# Mutating a nanobody against a bacterial tRNA hydroxylase domain

The starting design was a 126-residue nanobody (VHH), modelled with all three CDRs lying against a pair of helices and their neighbouring loops. Its target was a bacterial tRNA uridine(34) hydroxylase N-terminal domain-containing protein, possibly just one domain of it. Nothing here was measured: the structures were predicted, and each effect came from comparing computed interfaces.

Target: MEKQYRVLLYYQYVPIEDPETFTAEHLAFCKELGLLGRILVSAEGLNGTVSGTIEQTDKYMQALKEDPRFASMPIKIDEADGHAFKKCTSVIGMN

Starting nanobody: QVQLQESGGGLVQAGGSLRLSCAASGSTFNIPLMGWYRQAPGKEREFVAGISRIGRTNYADSVKGRFTISRDNAKNTVYLQMNSLKPEDTAVYYCAVSTGFRGSIRNMRESDMSYWGQGTQVTVSS

Predicted complex (target, then binder):
């Protein structure tokens, strides 16, 4: 079975009560899934670009949908030949 | 869907110990917060302890130093070790979890919890 990759691009203006903790938990989850990319977190929202396999990106999008803050967030999806990023980037948070 | 099954409740004398367990089963792959709440007769349900996926914890002031929360991410199971139990700890203890990226370990509101267990009775006799 041939694996394909996706690049996800998304942002949402929404209050994030504890951005430091959100960033740490979110990064750990993304690394566990095998996603690479860059995710910016602040008290005012989320802005991310990540890449992964079809399976990895499906799981990530499902986790986002389970959070009311992000359930309606539009996600731009592009297909890719492999990861668009060379490493798992630390999530930058805090305003 | 997630189902939660608590165990480990019972009757114990003051000063004693109990260990509660709660196993999460079903279709879930991200449980950012797991925790315990309790409700004594005639009182509102209150937060007891919580633990994040990366092991950060939060405790109600009334249980700090006596209760320890832990979790096993591979088994999706949360534990509450309750030591030095007092009669005022008597309550039904509920396991609760969030899903997705819901909630904050620093302020675990009931409205952020996605699924709740049926509860297990803990009774501490004097």
């Amino acid at each position: 079975m041939e694996k394909q990759y996706r690049v996800l691009l998304y942002y949402q203006y929404v209050p994030i009560e504890d951005p430091e903790t959100f960033t740490a938990e979110h990064l750990a989850f993304c690394k566990e899934l095998g996603l690479l990319g860059r995710i910016l977190v602040s008290a005012e929202g989320l802005n991310g670009t990540v890449s992964g396999t079809i399976e990895q990106t499906d799981k990530y999008m499902q986790a986002l949908k389970e959070d009311p803050r992000f359930a309606s967030m539009p996600i731009k999806i592009d297909e890719a030949d492999g990861h668009a990023f060379k490493k798992c980037t630390s999530v930058i948070g805090m305003n | 869907q997630v189902q939660l099954q608590e165990s480990g409740g019972g009757l114990v004398q003051a000063g004693g110990s109990l260990r509660l367990s709660c196993a999460a089963s079903g279709s879930t792959f991200n449980i950012p917060l797991m925790g315990w709440y309790r409700q004594a007769p005639g009182k509102e349900r209150e937060f007891v302890a919580g633990i994040s996926r990366i092991g950060r914890t939060n405790y109600a002031d009334s249980v700090k130093g006596r209760f320890t929360i832990s979790r096993d991410n591979a088994k999706n199971t949360v534990y509450l070790q309750m030591n030095s139990l007092k009669p005022e700890d008597t309550a039904v203890y509920y396991c609760a979890v969030s899903t997705g990226f819901r909630g904050s370990i620093r302020n675990m509101r009931e409205s952020d919890m996605s699924y709740w267990g049926q509860g297990t009775q803990v009774t501490v006799s004097s």

Numbering runs sequentially along each chain and follows no antibody scheme. In CDR3, the binder's F101 sat between the helices, among target F22, H26, F29, Y60, A63 and L64. The rest of that loop reached target E66 to R69 on one side and the acidic E17 and D18 on the other. CDR2 ran along target T21, E25 and E32, while CDR1 lay against target F29 and K59. Both chains have an F29, so watch which is meant.

All mutations below are in the binder. Each design was compared with the parent, meaning the best design up to that point.

## CDR2 and CDR3 along the helices and loops

R53L/G100R came out as a predicted loss. In the parent, R53 formed a salt bridge with target E32, and the G100 backbone hydrogen-bonded to target E66. Leucine cannot pair with a carboxylate, and arginine adds bulk right beside F101. Either could have mattered, but the mutant could not be placed reliably on the target.

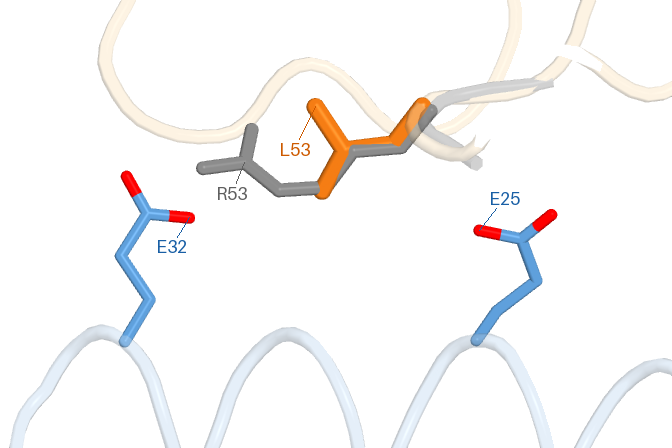
R53L near target E25 and E32, laid onto the parent's pose, with the old side chain gray, the new one orange and target residues blue. Each close-up shows one of several predicted models, with close polar atoms joined by dashes; the discussion ignores those that don't recur across predictions.

For R102Y/R106S, the computed call was worse. R102 had rested on target D67 and P68, with a backbone hydrogen bond to D67, and R106 had formed a salt bridge with target D18. The pair removed positive charge facing an acidic surface, but with no trustworthy pose, neither mutation could be singled out.

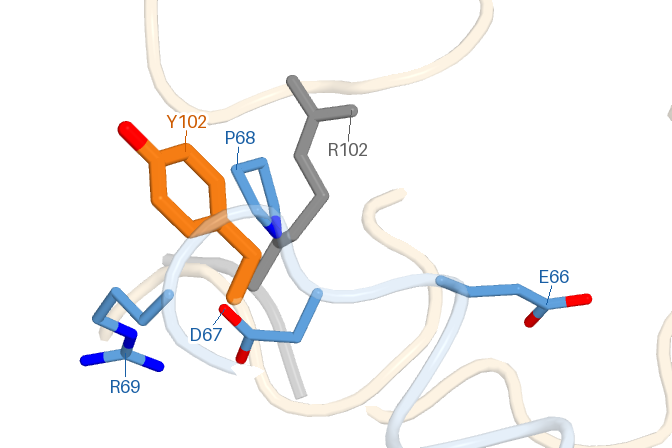
R102Y with target E66, D67, P68 and R69.

F29W/G100S left predicted affinity about where it was. The larger tryptophan kept the contacts with target F29 and K59 and extended to Q62 and A63. S100 lay against target D67 in place of glycine's backbone bond to E66. Meanwhile, the binder's F101 lost touch with target Y60, A63 and L64, so added contact at the edge may have been offset between the helices. The parent stayed.

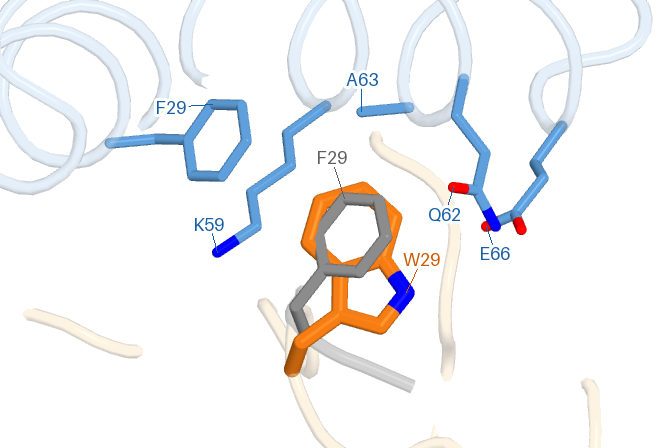
F29W with target F29, K59, Q62, A63 and E66.

With S52G/R53I, predicted binding went down. S52 had hydrogen-bonded to target E25 and R53 had paired with target E32, and neither new side chain can do those jobs. Stripping polar partners from this acidic helix face was a plausible cause, although the mutant's position was too uncertain to confirm it.

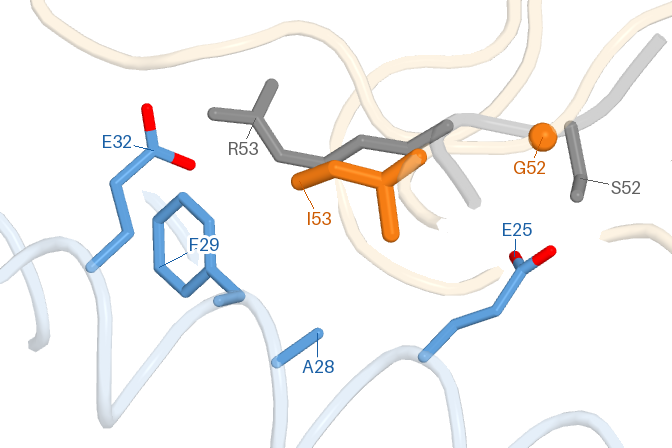
S52G and R53I with target E25, A28, F29 and E32.

The modelled verdict on I54M/R109K was a loss. I54 had leaned on target E25, and R109 had made a salt bridge with target E17. Methionine stays hydrophobic and lysine stays positive, but they give up isoleucine's rigidity and arginine's broad hydrogen-bonding head. No dependable pose emerged to show which mattered.

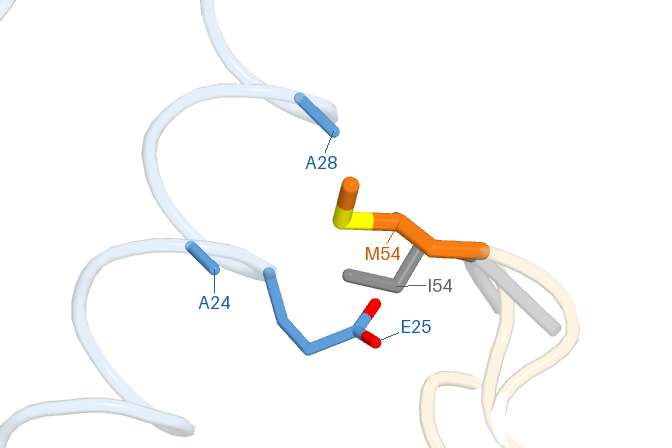
I54M with target A24, E25 and A28.

S52N/F101W was called far worse by the prediction. F101 had filled the largely hydrophobic pocket between the target's helices, with its backbone bonded to target R69, and S52 had bonded to target E25. Tryptophan may have been too large for the pocket, or asparagine too long for serine's bond. Both ideas remain inferences, since the complex could not be modelled with confidence.

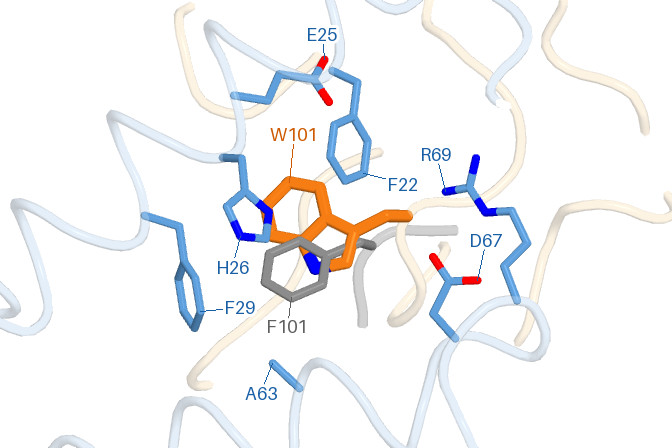
F101W with target F22, E25, H26, F29, A63, D67 and R69.

## CDR1 and the flanks of CDR3

S114N kept the expected affinity essentially unchanged. Neither residue made lasting contact with the target from this spot late in CDR3, so swapping one small polar side chain for another had little to act on. It was not carried forward.

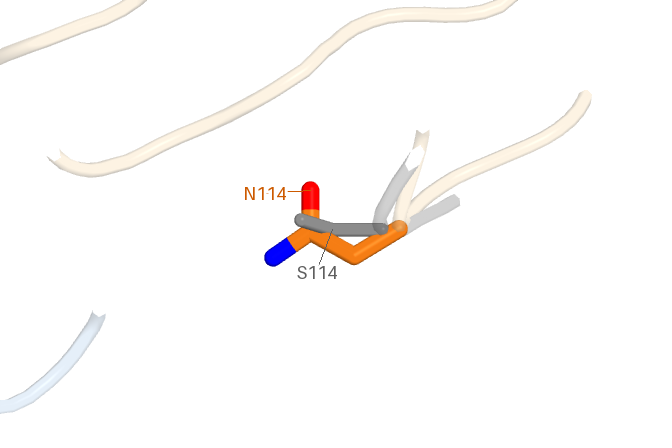
S114N, with no target residue close enough to be drawn.

On F29W/S104P, computed binding fell. The binder's F29 had touched target F29 and K59, and S104 had hydrogen-bonded to target D18. The mutant had no reliable placement. Because F29W had already appeared in a neutral design, suspicion leaned toward proline, which removes the hydroxyl and constrains the backbone, but it was never tested alone.

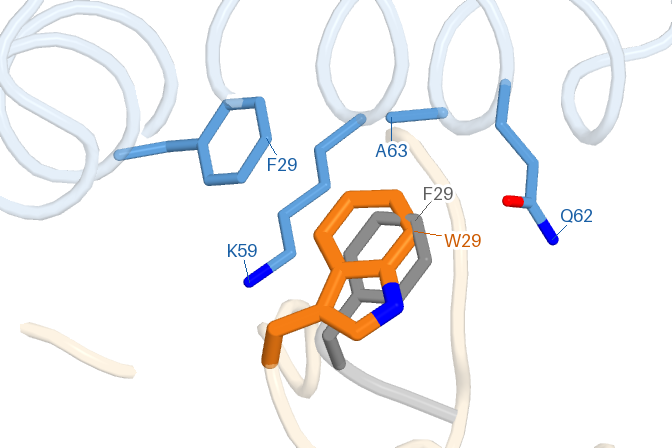
F29W with target F29, K59, Q62 and A63.

N30I earned a predicted gain. Asparagine had touched only target F29, whereas isoleucine also reached target E32 and L33. The binder's R53 settled more closely against E32 as well. A branched hydrocarbon probably suited the exposed phenylalanine and leucine better than a polar amide did. This mutation came alone, so it could take the credit, and the design became the parent.

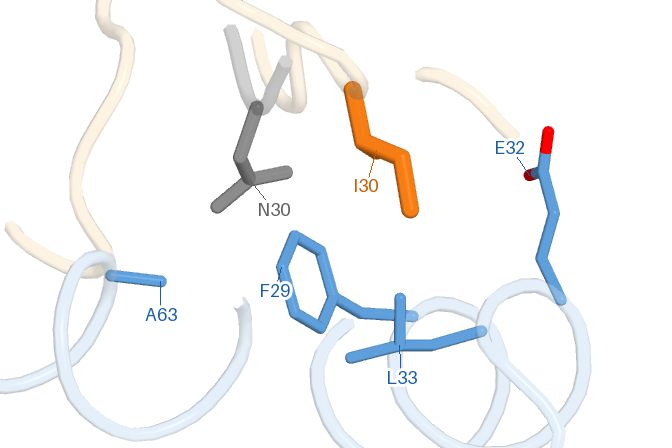
N30I with target F29, E32, L33 and A63.

For I54F/S104I, the predicted call was far worse. F54 spread from target E25 onto A24 and A28, and I104 lay against target E17, where serine had only grazed D18 and T21. The surroundings rearranged too. The binder's F29 met target E32, and R53 loosened against E32 while picking up A28 and a salt bridge to E25. I30 came off target F29, and S52 lost its bond to E25. Those disruptions may have outweighed the new contacts, without showing that either residue was unsuitable in itself.

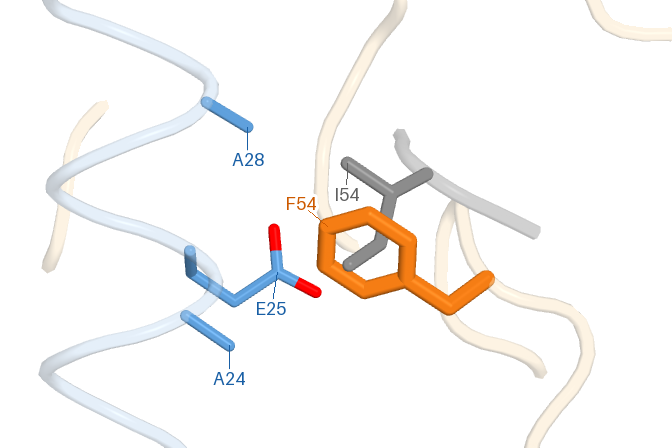
I54F with target A24, E25 and A28.

S104I/R106S raised the modelled affinity. This time I104 nestled against target E17, D18, T21 and F22, far more contact than serine had offered. S106 replaced arginine's salt bridge to target D18 with a hydrogen bond, and the binder's F101 gave up a contact with target D67. A shorter residue at 106 may have let isoleucine settle by F22. Each mutation had previously been part of a losing design, so the gain belonged to the pair, and both went into the new parent.

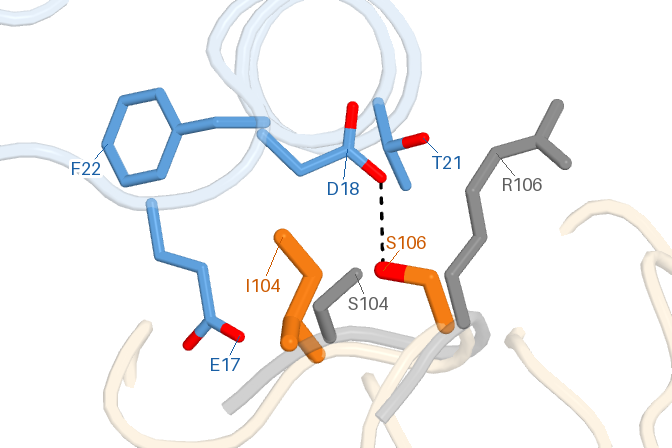
S104I and R106S with target E17, D18, T21 and F22.

## The helix face and the acidic loop

With I30V/G100R, predicted binding dropped sharply. I30 had covered target F29, E32 and L33, while G100 only brushed target A63 and E66. Valine has less reach, and arginine may have crowded a spot where serine had been tolerated. Like the earlier design containing G100R, this one gave no credible pose, which cast suspicion on the arginine without clearing the valine.

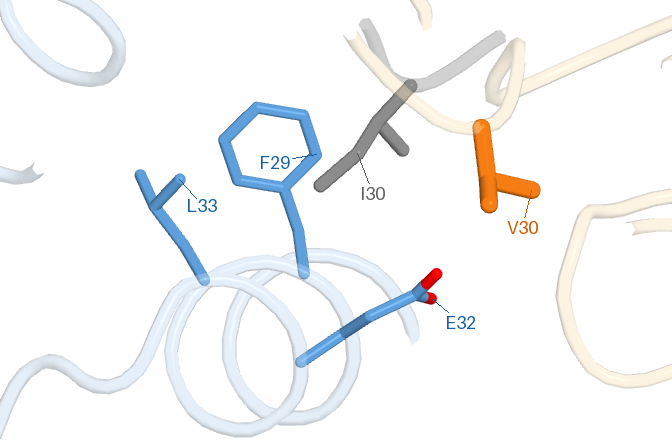
I30V laid onto the parent's pose, with target F29, E32 and L33.

The computed verdict on R53W/R109K was a large loss. W53 still lay against target E32 but could not form the salt bridge. K109 made only faint contact with target E17, where arginine had been firmly paired, and the binder's I30 slipped off target L33. Losing charge pairs at both ends of the site was the likely cost, and keeping a positive charge at 109 had not preserved that contact.

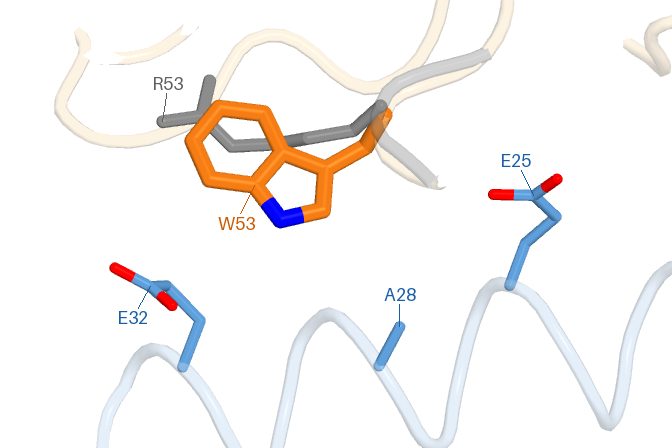
R53W with target E25, A28 and E32.

S52T/N107F was also called far worse in the models. T52 kept the hydrogen bond to target E25 and pressed more closely against it. F107, however, lost asparagine's bond to target E17 and found no stable replacement. The binder's R56 gained contact with target T21 and a salt bridge to E25, but I104 shifted from D18 and T21 toward E25, and F101 lost target Y60. CDR3 appeared less well seated, though either mutation could have caused that.

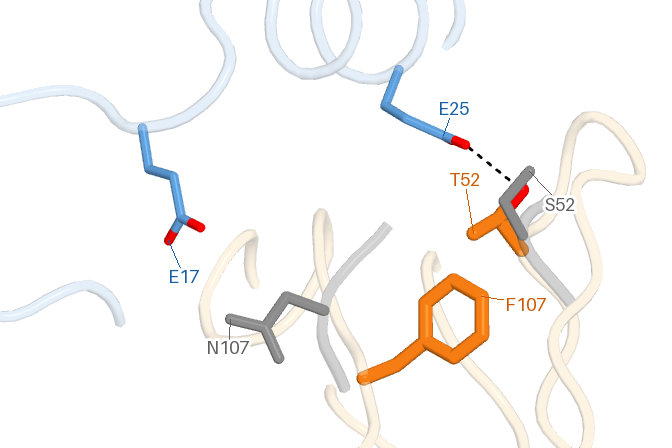
S52T and N107F with target E17 and E25.

N107R lowered the expected affinity. On paper it looked attractive, since arginine lay along target E17 and turned asparagine's hydrogen bond into a salt bridge. Yet the binder's R102 lost target P68, and I104 lost target D18. With R109 already serving E17 in the parent, another long cation may have added little while disturbing the loop.

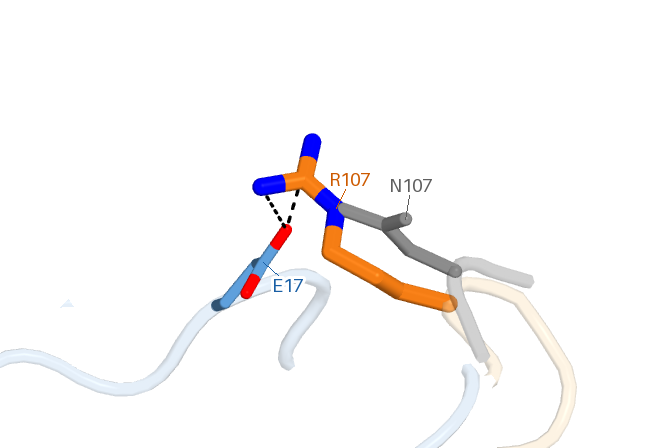
N107R with target E17.

On P32F/S106N, modelled binding went down. The binder's P32 had rested on target F29, but phenylalanine lay against target E25 instead. N106 only skimmed target D18, where serine had hydrogen-bonded. The binder's T99 gained target E66, while I30 lost E32 and L33 and I104 lost D18. Both replacements were larger and may have displaced their neighbours.

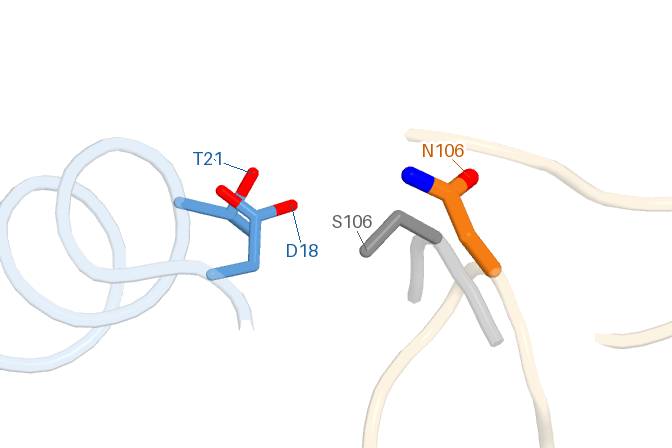
S106N with target D18 and T21.

## CDR1 and CDR2 around target F29

F29Y/I54V came out as a heavy predicted loss. The binder's F29 had no persistent target contact in this parent, whereas tyrosine touched target F29 and hydrogen-bonded to E66. V54 stayed against target E25, as isoleucine had. R53 also reached target F29, and the R102 backbone bonded to target D67. However, the binder's I30 and P32 both came off target F29, and I30 left L33. The new contacts may have come at the expense of a better-fitting hydrophobic cover.

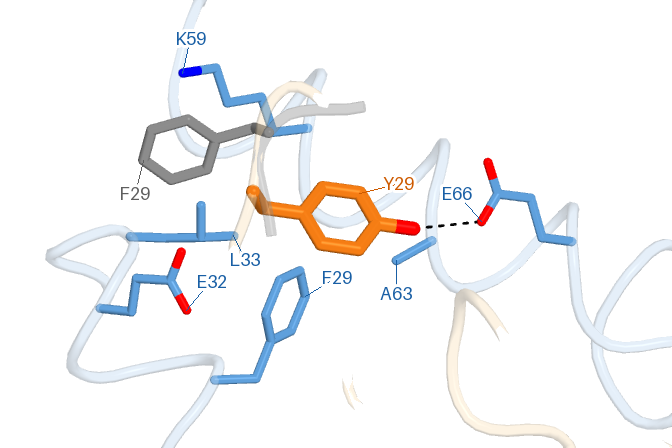
F29Y with target F29, E32, L33, K59, A63 and E66.

For P32V/I54F, the predicted call was better. V32 kept proline's contact with target F29, and F54 moved from E25 to target A28, F29 and E32. The binder's R56 now lay along E25 and formed a salt bridge with it, and the binder's F29 reached target Q62. In exchange, I30 lost target E32 and L33, and F101 lost its backbone bond to R69. Unlike in the earlier I54F design, the ring met target F29, perhaps helped by valine or by the different parent. The mutations were not separated, and both were kept.

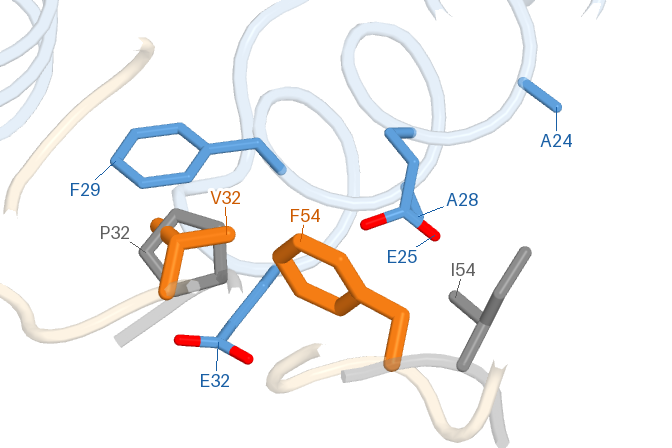
P32V and I54F with target A24, E25, A28, F29 and E32.

## The whole interface

That design was the best overall, carrying N30I/P32V/I54F/S104I/R106S. It was predicted to bind far better than the start, with a confidently modelled interface.

Final nanobody: QVQLQESGGGLVQAGGSLRLSCAASGSTFIIVLMGWYRQAPGKEREFVAGISRFGRTNYADSVKGRFTISRDNAKNTVYLQMNSLKPEDTAVYYCAVSTGFRGIISNMRESDMSYWGQGTQVTVSS

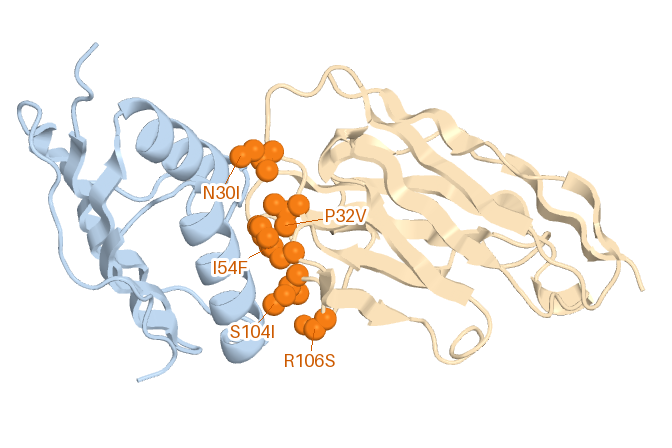
The whole final complex, with the target pale blue, the binder pale orange and side chains that differ from the start as orange spheres.

The predictions favored a hydrophobic centre. The binder's F101 sat among target H26, F29, Y60, A63 and L64, with a backbone bond to A63. Medium aliphatic side chains at binder 30 and 32 and an aromatic ring at 54 surrounded target F29, while isoleucine at 104 covered target T21 and F22. Of the kept mutations, only N30I was shown to help on its own, and I54F and S104I depended on context.

Around that centre, the models favored well-fitted partners for the target's acids. The binder's R53 paired with E32, S52 and R56 with E25, T99 with E66, S106 with D18, and N107 and R109 with E17. Small polar residues were enough at 52, 106 and 107.

The predictions argued against arginine at binder 107 and, on the evidence of paired mutations only, against arginine at 100, tryptophan at 101, proline at 104, hydrophobic replacements at 53 and lysine at 109. Above all, they favored keeping the hydrophobic contacts seated, since an extra salt bridge or hydrogen bond repeatedly failed to make up for loosening them.